# Fitting a nanobody to peptide deformylase

How do you grip a surface that is partly oily, partly charged and largely made of loops? Our site on peptide deformylase, from Leptospira interrogans serovar Lai, poses that problem. A binder has to cover nonpolar side chains while finding partners for the polar groups it takes out of water.

Here is the target: MSVRKILRMGDPILRKISEPVTEDEIQTKEFKKLIRDMFDTMRHAEGVGLAAPQIGILKQIVVVGSEDNERYPGTPDVPERIILNPVITPLTKDTSGFWEGCLSVPGMRGYVERPNQIRMQWMDEKGNQFDETIDGYKAIVYQHECDHLQGILYVDRLKDTKLFGFNETLDSSHNVLD

And here is our starting nanobody, 120 residues long: EVQLVESGGGLVKPGGSLRLSCAASGFTPSIFQMAWFRQAPGKEREFVSAIIIGGETNYADSVKGRFTISRDNAKNSLYLQMNSLRAEDTAVYYCAAGLGFLEKQPFAYWGQGTLVTVSS

Folding the sequences together gives this model.
């Protein structure tokens, strides 16, 4: 297990644009180790996704996965996936709102509204190309993670900065909005 | 303060139907995900069904096709329609609520439960 340090909001690396991954790169031992380290890091931190900039690597690499219902029952499944060079196009002006959290903004949550249906084009770790329509919870997860590749954090997309706070306070609050 | 109150439990014969309700107060329903869990005597609490803010639903394999979760935000209420009930569905059913996250988090609020007994 090789867990990497997760960079926190305020680190200028998190605000940089990531470079595409080449097909030559995905064949290297270095890339394969990086992918294992990203999954180990995500799982150790109990995240649903992780982008390479969050561990200081400015490459267009995202890993996602949340299929352990026994530990977090009720959370929608997100199949394990390696997402390279993604391009996201919103397909609707309809949005879904969600209290988002980020491993780079620990201990906090903020209410963000995002398009609830997207087109995503990406490459996997074997070089296969995909082009799919994605909706629901997965669409929210993918948009959140792919924003990191453009130097965007969820705090940039808050609907209302009053809907942003510390987890322990939000969990104990009897009235989140009024 | 946040309160969740379940109702609609009772005794029902195998193959029957029952509808559970959960009245919620003390929070804005449009920003919370809500769920049903159940606990049979001597067993661990298990997930039954959830509905998140955007309306997406999720079901345990054991109840798919038989149970339907729904939410009425105007009444701040959660429902579970249970059809084709079986003896193994006998349990105390709990309503739960929490803020939806992209991180794995447990539900923060729980009701006291309502008993469902499926018996001849």
């Amino acid at each position: 297990m090789s867990v990497r340090k997760i960079l926190r909001m305020g680190d200028p690396i998190l605000r940089k644009i990531s470079e595409p991954v080449t097909e030559d790169e995905i064949q290297t031992k270095e890339f394969k180790k990086l992918i294992r380290d990203m999954f180990d890091t995500m799982r150790h931190a109990e995240g649903v996704g992780l982008a390479a900039p969050q561990i200081g690597i400015l490459k267009q690499i995202v890993v996602v996965g949340s299929e352990d219902n026994e530990r977090y029952p009720g959370t929608p499944d997100v199949p394990e996936r390696i997402i390279l060079n993604p391009v996201i196009t919103p397909l609707t002006k309809d949005t879904s709102g969600f209290w988002e959290g980020c491993l780079s903004v620990p201990g906090m949550r903020g209410y963000v509204e995002r398009p609830n249906q997207i087109r995503m084009q990406w490459m996997d770790e074997k070089g296969n190309q995909f082009d799919e329509t994605i909706d629901g919870y997965k669409a929210i997860v993918y948009q959140h993670e792919c924003d990191h590749l453009q130097g965007i954090l969820y705090v940039d997309r808050l609907k209302d900065t009053k809907l942003f706070g510390f987890n322990e306070t939000l969990d104990s609050s009897h009235n989140v909005l009024d | 303060e946040v309160q969740l109150v379940e109702s609609g439990g009772g005794l029902v014969k195998p193959g029957g139907s029952l509808r559970l309700s959960c009245a919620a107060s003390g929070f804005t329903p449009s920003i919370f995900q809500m769920a049903w869990f159940r606990q049979a005597p001597g067993k661990e609490r298990e997930f039954v069904s959830a509905i998140i803010i955007g309306g997406e639903t999720n079901y345990a394999d054991s109840v798919k096709g038989r149970f339907t979760i729904s939410r009425d935000n105007a009444k701040n209420s959660l429902y579970l329609q249970m059809n084709s009930l079986r003896a193994e569905d006998t349990a105390v059913y709990y309503c739960a609520a929490g803020l939806g996250f992209l991180e794995k988090q447990p539900f923060a609020y729980w009701g006291q439960g309502t008993l469902v007994t499926v018996s001849s």

We number each chain sequentially, without an antibody scheme. Every structure and binding change here is computed, and none is measured in the lab. Each variant is built on the best design so far, which we call the reference, and mutations always refer to the nanobody.

## L99A and G100I

Versus the reference, for now our starting design, L99A with G100I probably binds worse in the prediction. The pair trims one side chain and adds a branched one in CDR3, the third binding loop. Neither design is placed reliably on the target, so contacts cannot tell us why.

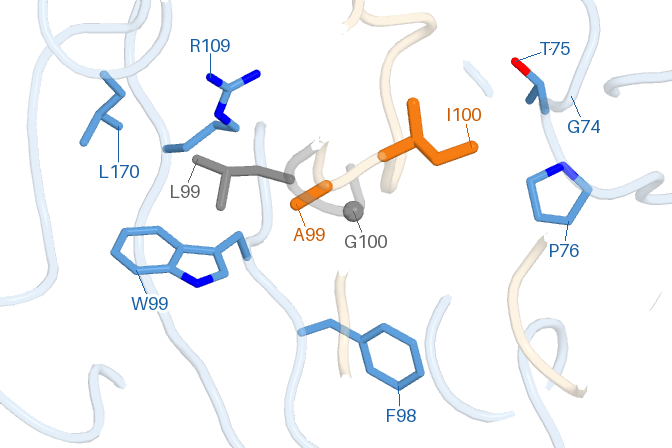
L99A and G100I, with old side chains in gray, new ones in orange and target residues, including Trp99, Arg109 and Leu170, in blue. Only one of the repeated predictions is pictured each time, with dashes for its possible hydrogen bonds; a bond that most other predictions lack is treated as absent in the text.

## G54H

Predicted binding after G54H is probably worse than that of the reference. Replacing this CDR2 glycine may restrict the loop's backbone, but with the placement still uncertain, that is only a guess.

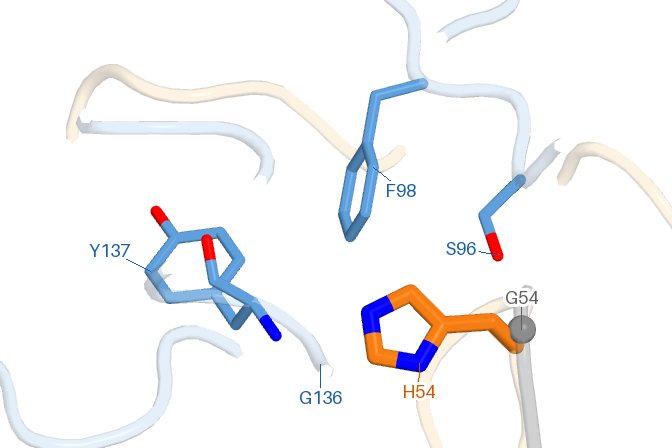
G54H, with target residues Ser96, Phe98, Gly136 and Tyr137.

## E56K and K104Y

The short version for E56K with K104Y: likely worse predicted binding. One mutation reverses a CDR2 charge, and the other trades a CDR3 charge for an aromatic ring. We have no trustworthy complex to interpret.

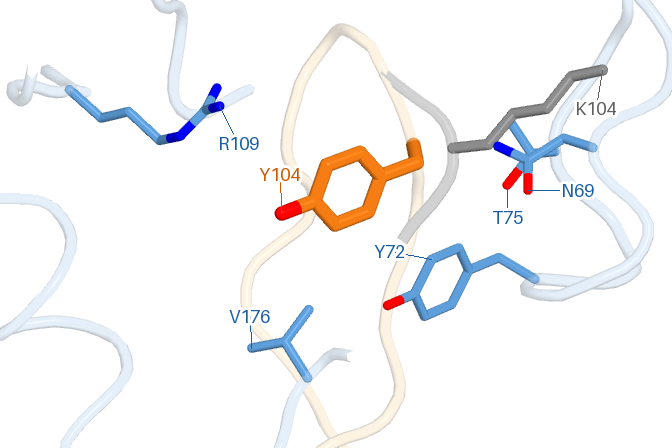
K104Y, with the old binder laid onto the new pose and target residues including Tyr72, Thr75 and Arg109.

## G26Y and A50H

Versus the reference, G26Y with A50H is predicted to bind about equally well. Adding rings to CDR1 and CDR2 leaves the nanobody's position unresolved, and we keep neither.

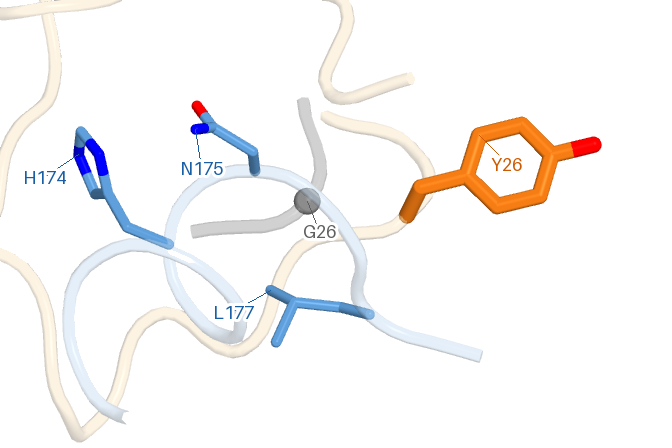
G26Y, with target residues His174, Asn175 and Leu177.

## A50V and E56L

Modelled binding after A50V and E56L probably falls below that of the reference. Both make CDR2 more hydrophobic, yet no dependable binding geometry emerges to explain the result.

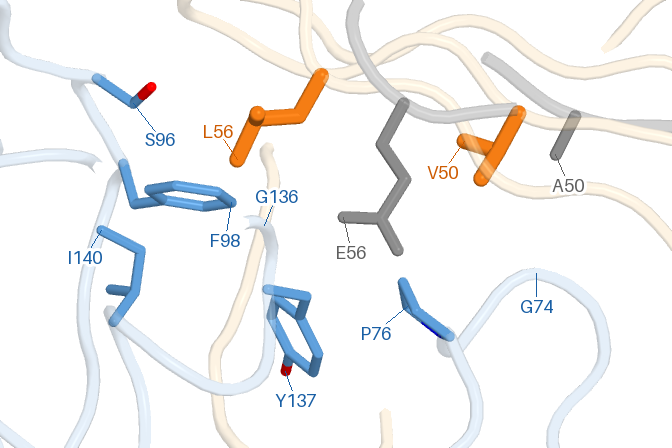
A50V and E56L, with target residues including Gly74, Pro76 and Tyr137.

## A50S

The short version for A50S: likely no change in computed binding. Serine adds just a hydroxyl to CDR2, and the docking remains uncertain. The starting design is still our reference.

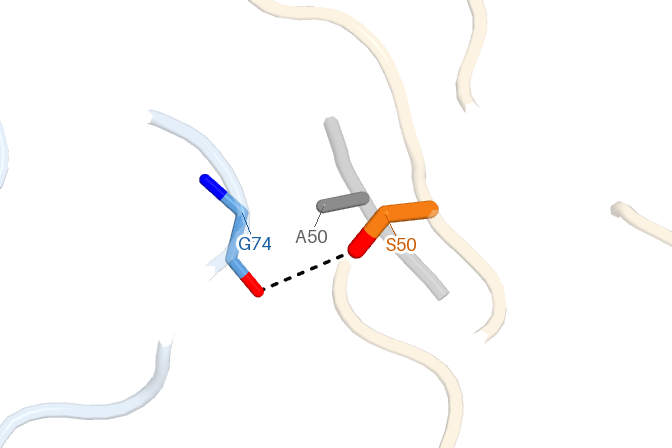
A50S, with target residue Gly74.

## T28R and I31M

Versus the reference, T28R with I31M is predicted to bind far better, and we now have a complex we can read. In CDR1, Arg28 hydrogen-bonds to the backbone of target Asn175 and lies against target Val176, with which it also forms a backbone-to-backbone hydrogen bond. Binder Met31 rests on target Leu163.

Arginine's reach may suit the target's C-terminal tail, while flexible, nonpolar methionine can mould itself to a leucine. We cannot divide the credit, and both mutations go forward.

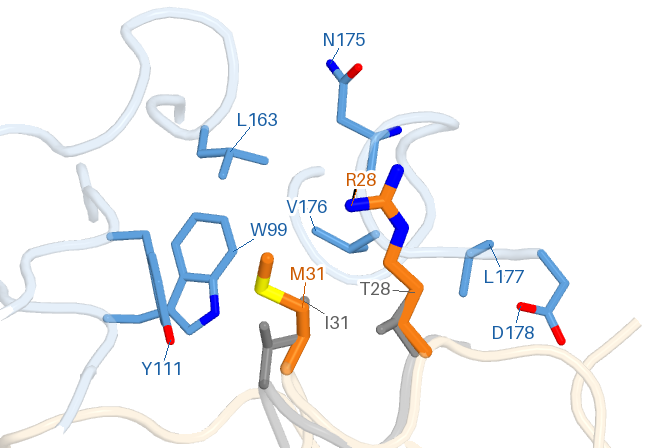
T28R and I31M, with target residues including Leu163, Asn175 and Val176.

## F101G

Predicted binding after F101G is better than that of the reference. The CDR3 phenylalanine leans on target Trp99 and Arg109, whereas glycine only grazes target Thr75, Trp99 and Tyr137.

Why would less side chain help? Look at the neighbours. Binder Leu99 now meets target Arg109, the backbone of binder Gly100 hydrogen-bonds to that arginine, and framework Phe47 reaches target Gly74. Removing the ring may let the loop settle closer, although CDR1 gives up contacts with target Val176 and Asp178. We keep F101G.

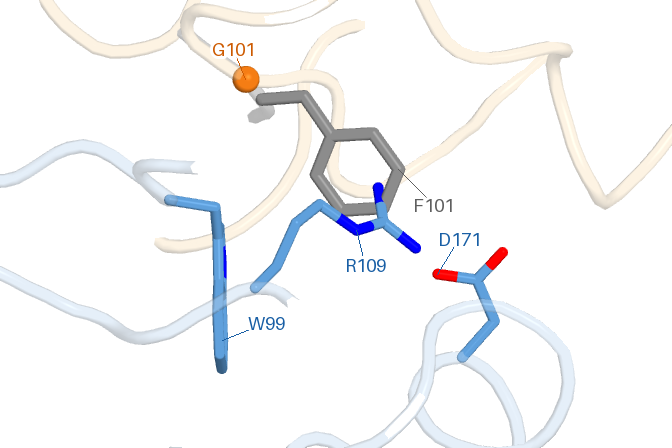
F101G, with target residues Trp99, Arg109 and Asp171.

## L99F

For L99F, the prediction is worse binding. This CDR3 position still touches target Trp99, Arg109 and Leu170, and exchanges Asp171 for Val176. But binder Gly100 loses its hydrogen bond to target Arg109, and binder Glu103 loses one to target Cys102. Despite new contacts elsewhere, the rigid ring seems to disturb a loop that leucine suits.

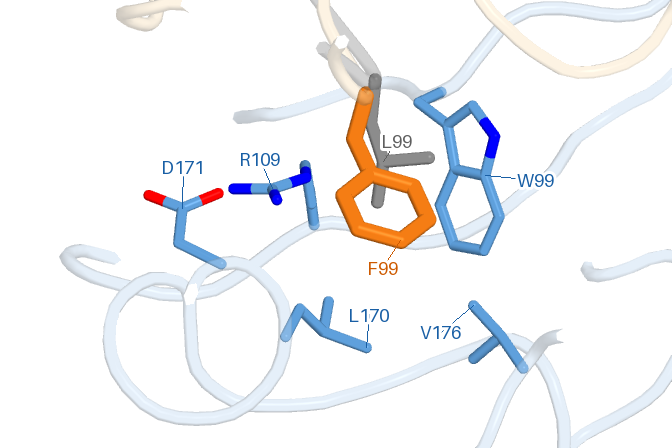
L99F, with target residues including Trp99, Arg109 and Leu170.

## I53F

Versus the reference, I53F is expected to bind about equally well. In CDR2, isoleucine touches target Phe98, while phenylalanine spreads across Gly97, Phe98 and Trp99. CDR1 gains backbone hydrogen bonds, but other CDR2 residues lose their hold on target Gly74 and Pro76. The changes may cancel, and isoleucine stays.

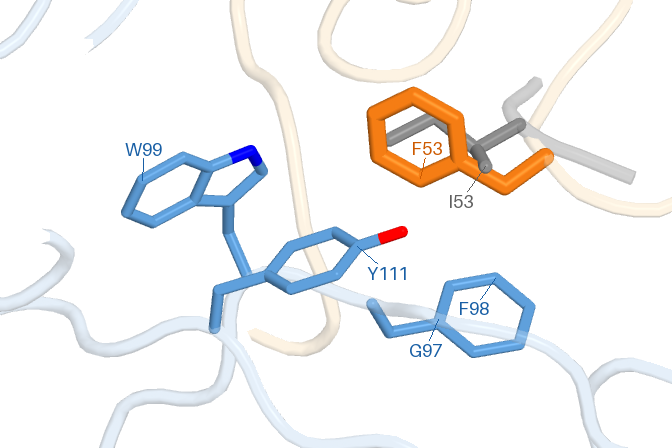
I53F, with target residues Gly97, Phe98, Trp99 and Tyr111.

## L102F

Computed binding after L102F is better than that of the reference. The CDR3 leucine already sits among target Glu100, Tyr137, Ile140 and His144. Phenylalanine keeps those neighbours and adds Val48, Phe98 and Val141.

This looks like a largely hydrophobic pocket with room for a ring. Filling it apparently outweighs the loss of this position's backbone hydrogen bond with target Trp99, and of the bond from binder Glu103 to target Cys102. L102F joins the reference.

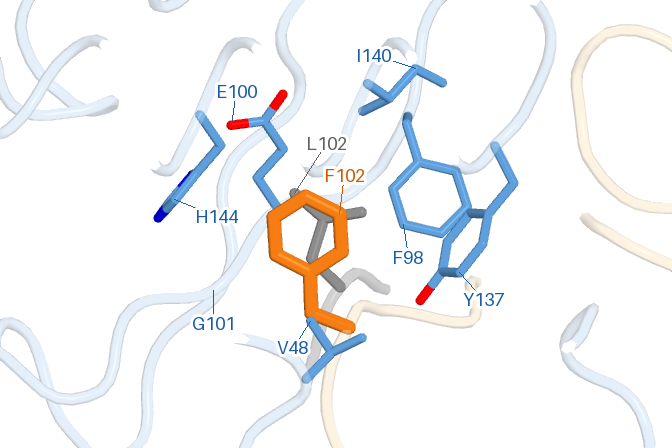
L102F, with target residues including Val48, Phe98, Tyr137, Ile140 and His144.

## P106G

The short version for P106G: far worse predicted binding. This CDR3 proline only brushes target Tyr72, and glycine makes no lasting contact, so direct interactions hardly explain the drop. Elsewhere, amid some gains, binder Leu99 leaves target Val176 and binder Gln105 leaves target Arg109. Proline restricts a backbone, so perhaps this stretch of loop needs some stiffening.

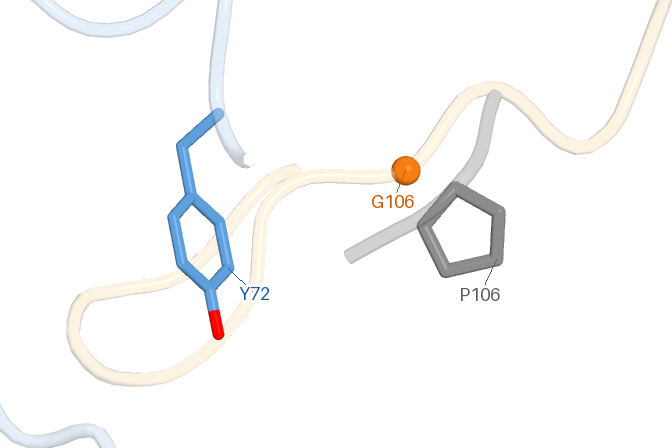
P106G, with target residue Tyr72.

## F27R and E56M

Versus the reference, F27R with E56M is predicted to bind far worse. In CDR1, Phe27 lies against target Leu177, while arginine finds no stable partner. In CDR2, methionine keeps the contact with target Pro76 and touches Gly136 and Tyr137, but lacks glutamate's hydrogen bond to the Tyr137 backbone.

Binder Met31 also loses its hydrogen bond to target Trp99 and its contact with Leu163. The cost could come from nonpolar packing, hydrogen bonding or both, and we cannot assign it to one mutation.

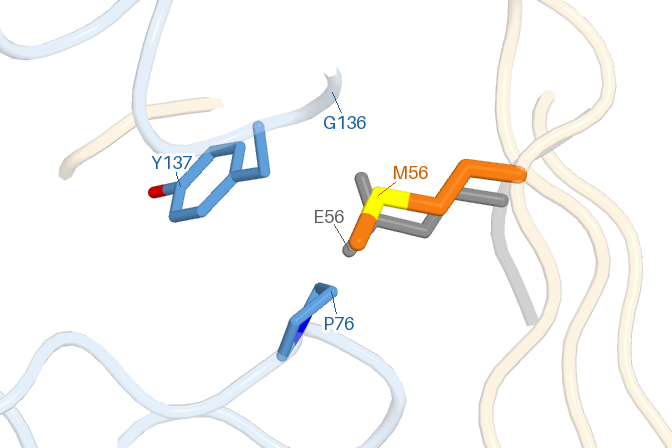
E56M, with target residues Pro76, Gly136 and Tyr137.

## Q105P

Modelled binding after Q105P is on par with that of the reference. This CDR3 position swaps contact with target Arg109 for contact with Tyr72, and the CDR1 backbone gains hydrogen bonds to target Asp178. Proline appears tolerated, but the reference keeps glutamine.

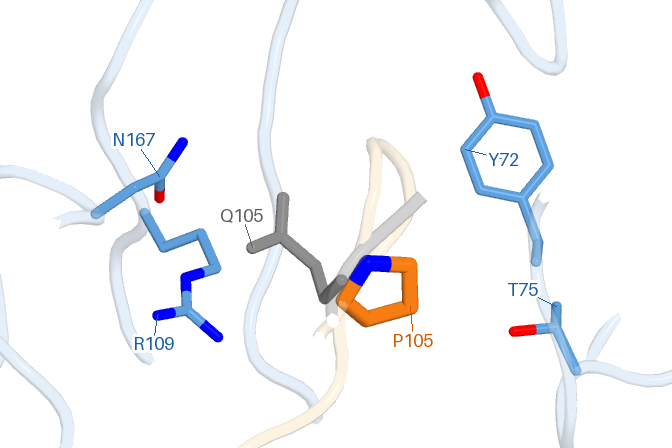
Q105P, with target residues Tyr72, Thr75, Arg109 and Asn167.

## Q105P and P106G

The short version for Q105P with P106G: likely no change in predicted binding. Binder Pro105 only skims target Arg109, and binder Gly106 again has no consistent partner.

Remember that P106G alone fares far worse, so the neighbouring proline compensates. A plausible reading is that proline at either position supplies the stiffness this loop needs. The reference is unchanged.

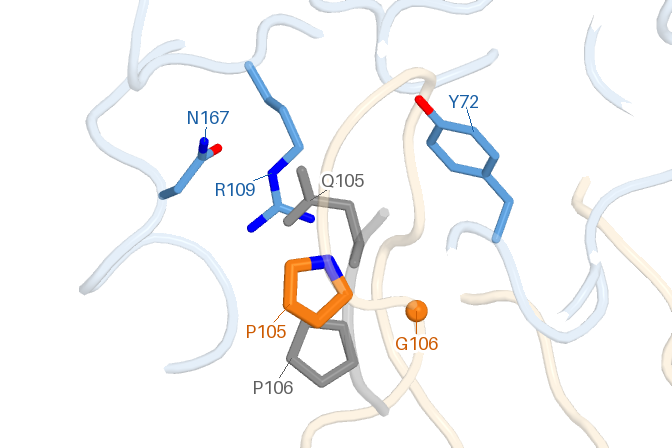
Q105P and P106G, with target residues Tyr72, Arg109 and Asn167.

## M31I and L99P

Versus the reference, M31I with L99P is predicted to bind worse. Binder Ile31 retains the backbone hydrogen bond to target Trp99 and the contact with Tyr111, but loses methionine's packing against Trp99 and Leu163.

Binder Pro99 touches only target Trp99, giving up Arg109, Leu170, Asp171 and Val176. The backbone hydrogen bond to Asp171 goes too, possibly because proline has no amide hydrogen. Both positions lose contacts, so either could contribute.

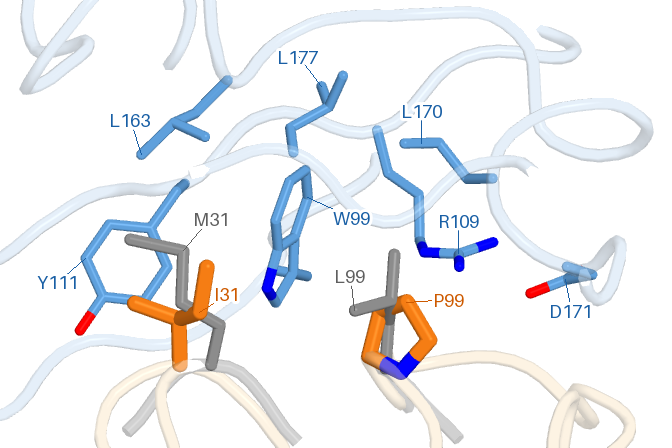
M31I and L99P, with target residues including Trp99, Tyr111, Leu163 and Asp171.

## G100L and G101L

Predicted binding after G100L and G101L is far worse than that of the reference. Binder Leu100 touches target Phe98 and bonds to the backbone of Trp99, in place of glycine's hydrogen bond to Arg109. Binder Leu101 presses on that arginine, which glycine only grazes.

The whole nanobody shifts, gaining some contacts with the target's tail while binder Phe27, Phe32 and Ala50 lose theirs with target Leu177, Val176 and Gly74. This part of CDR3 probably lacks room for two leucines, and we keep the glycines.

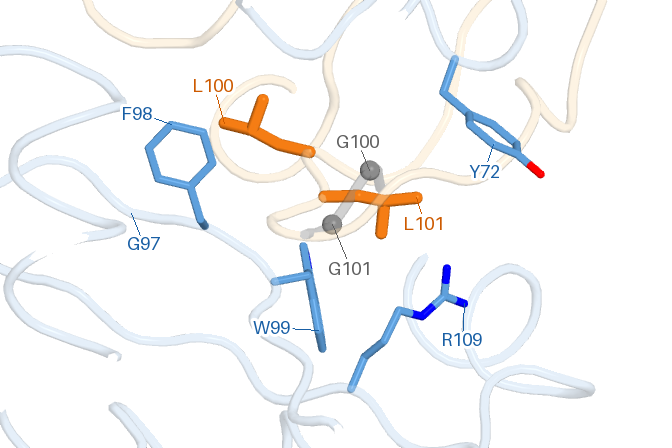
G100L and G101L, with target residues including Phe98, Trp99 and Arg109.

## T28R, I31M, F101G and L102F together

The best design in the series carries these four mutations. It has a confidently modelled interface and is predicted to bind far better than the start.

Here is its sequence: EVQLVESGGGLVKPGGSLRLSCAASGFRPSMFQMAWFRQAPGKEREFVSAIIIGGETNYADSVKGRFTISRDNAKNSLYLQMNSLRAEDTAVYYCAAGLGGFEKQPFAYWGQGTLVTVSS

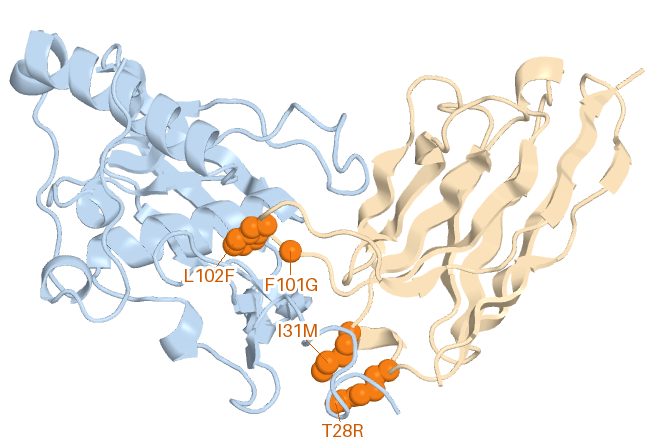
The whole final complex, with the target in pale blue, the binder in pale orange and side chains that differ from the start as orange spheres.

So what does this target want? In CDR3, the predictions favor phenylalanine at 102, in the pocket lined by target Val48, Phe98, Tyr137, Ile140, Val141 and His144. They favor leucine at 99, against target Trp99 and Leu170, followed by glycines at 100 and 101, where the backbone approaches target Arg109. They also favor keeping a proline at 105 or 106.

In CDR1, the favored combination is Phe27 and Arg28 along the target's tail, with flexible, nonpolar Met31 against target Trp99, Tyr111 and Leu163. In CDR2, Glu56 offers a hydrogen bond to the target's backbone. These preferences come from paired mutations, so we hold each more loosely.

The predictions argue against bulk at the binder's glycine pair, phenylalanine at its position 99, and a CDR3 left without proline. Above all, they discourage adding hydrophobic size indiscriminately: the same phenylalanine that improves modelled binding at binder position 102 makes little difference at 53 and weakens it at 99 and 101.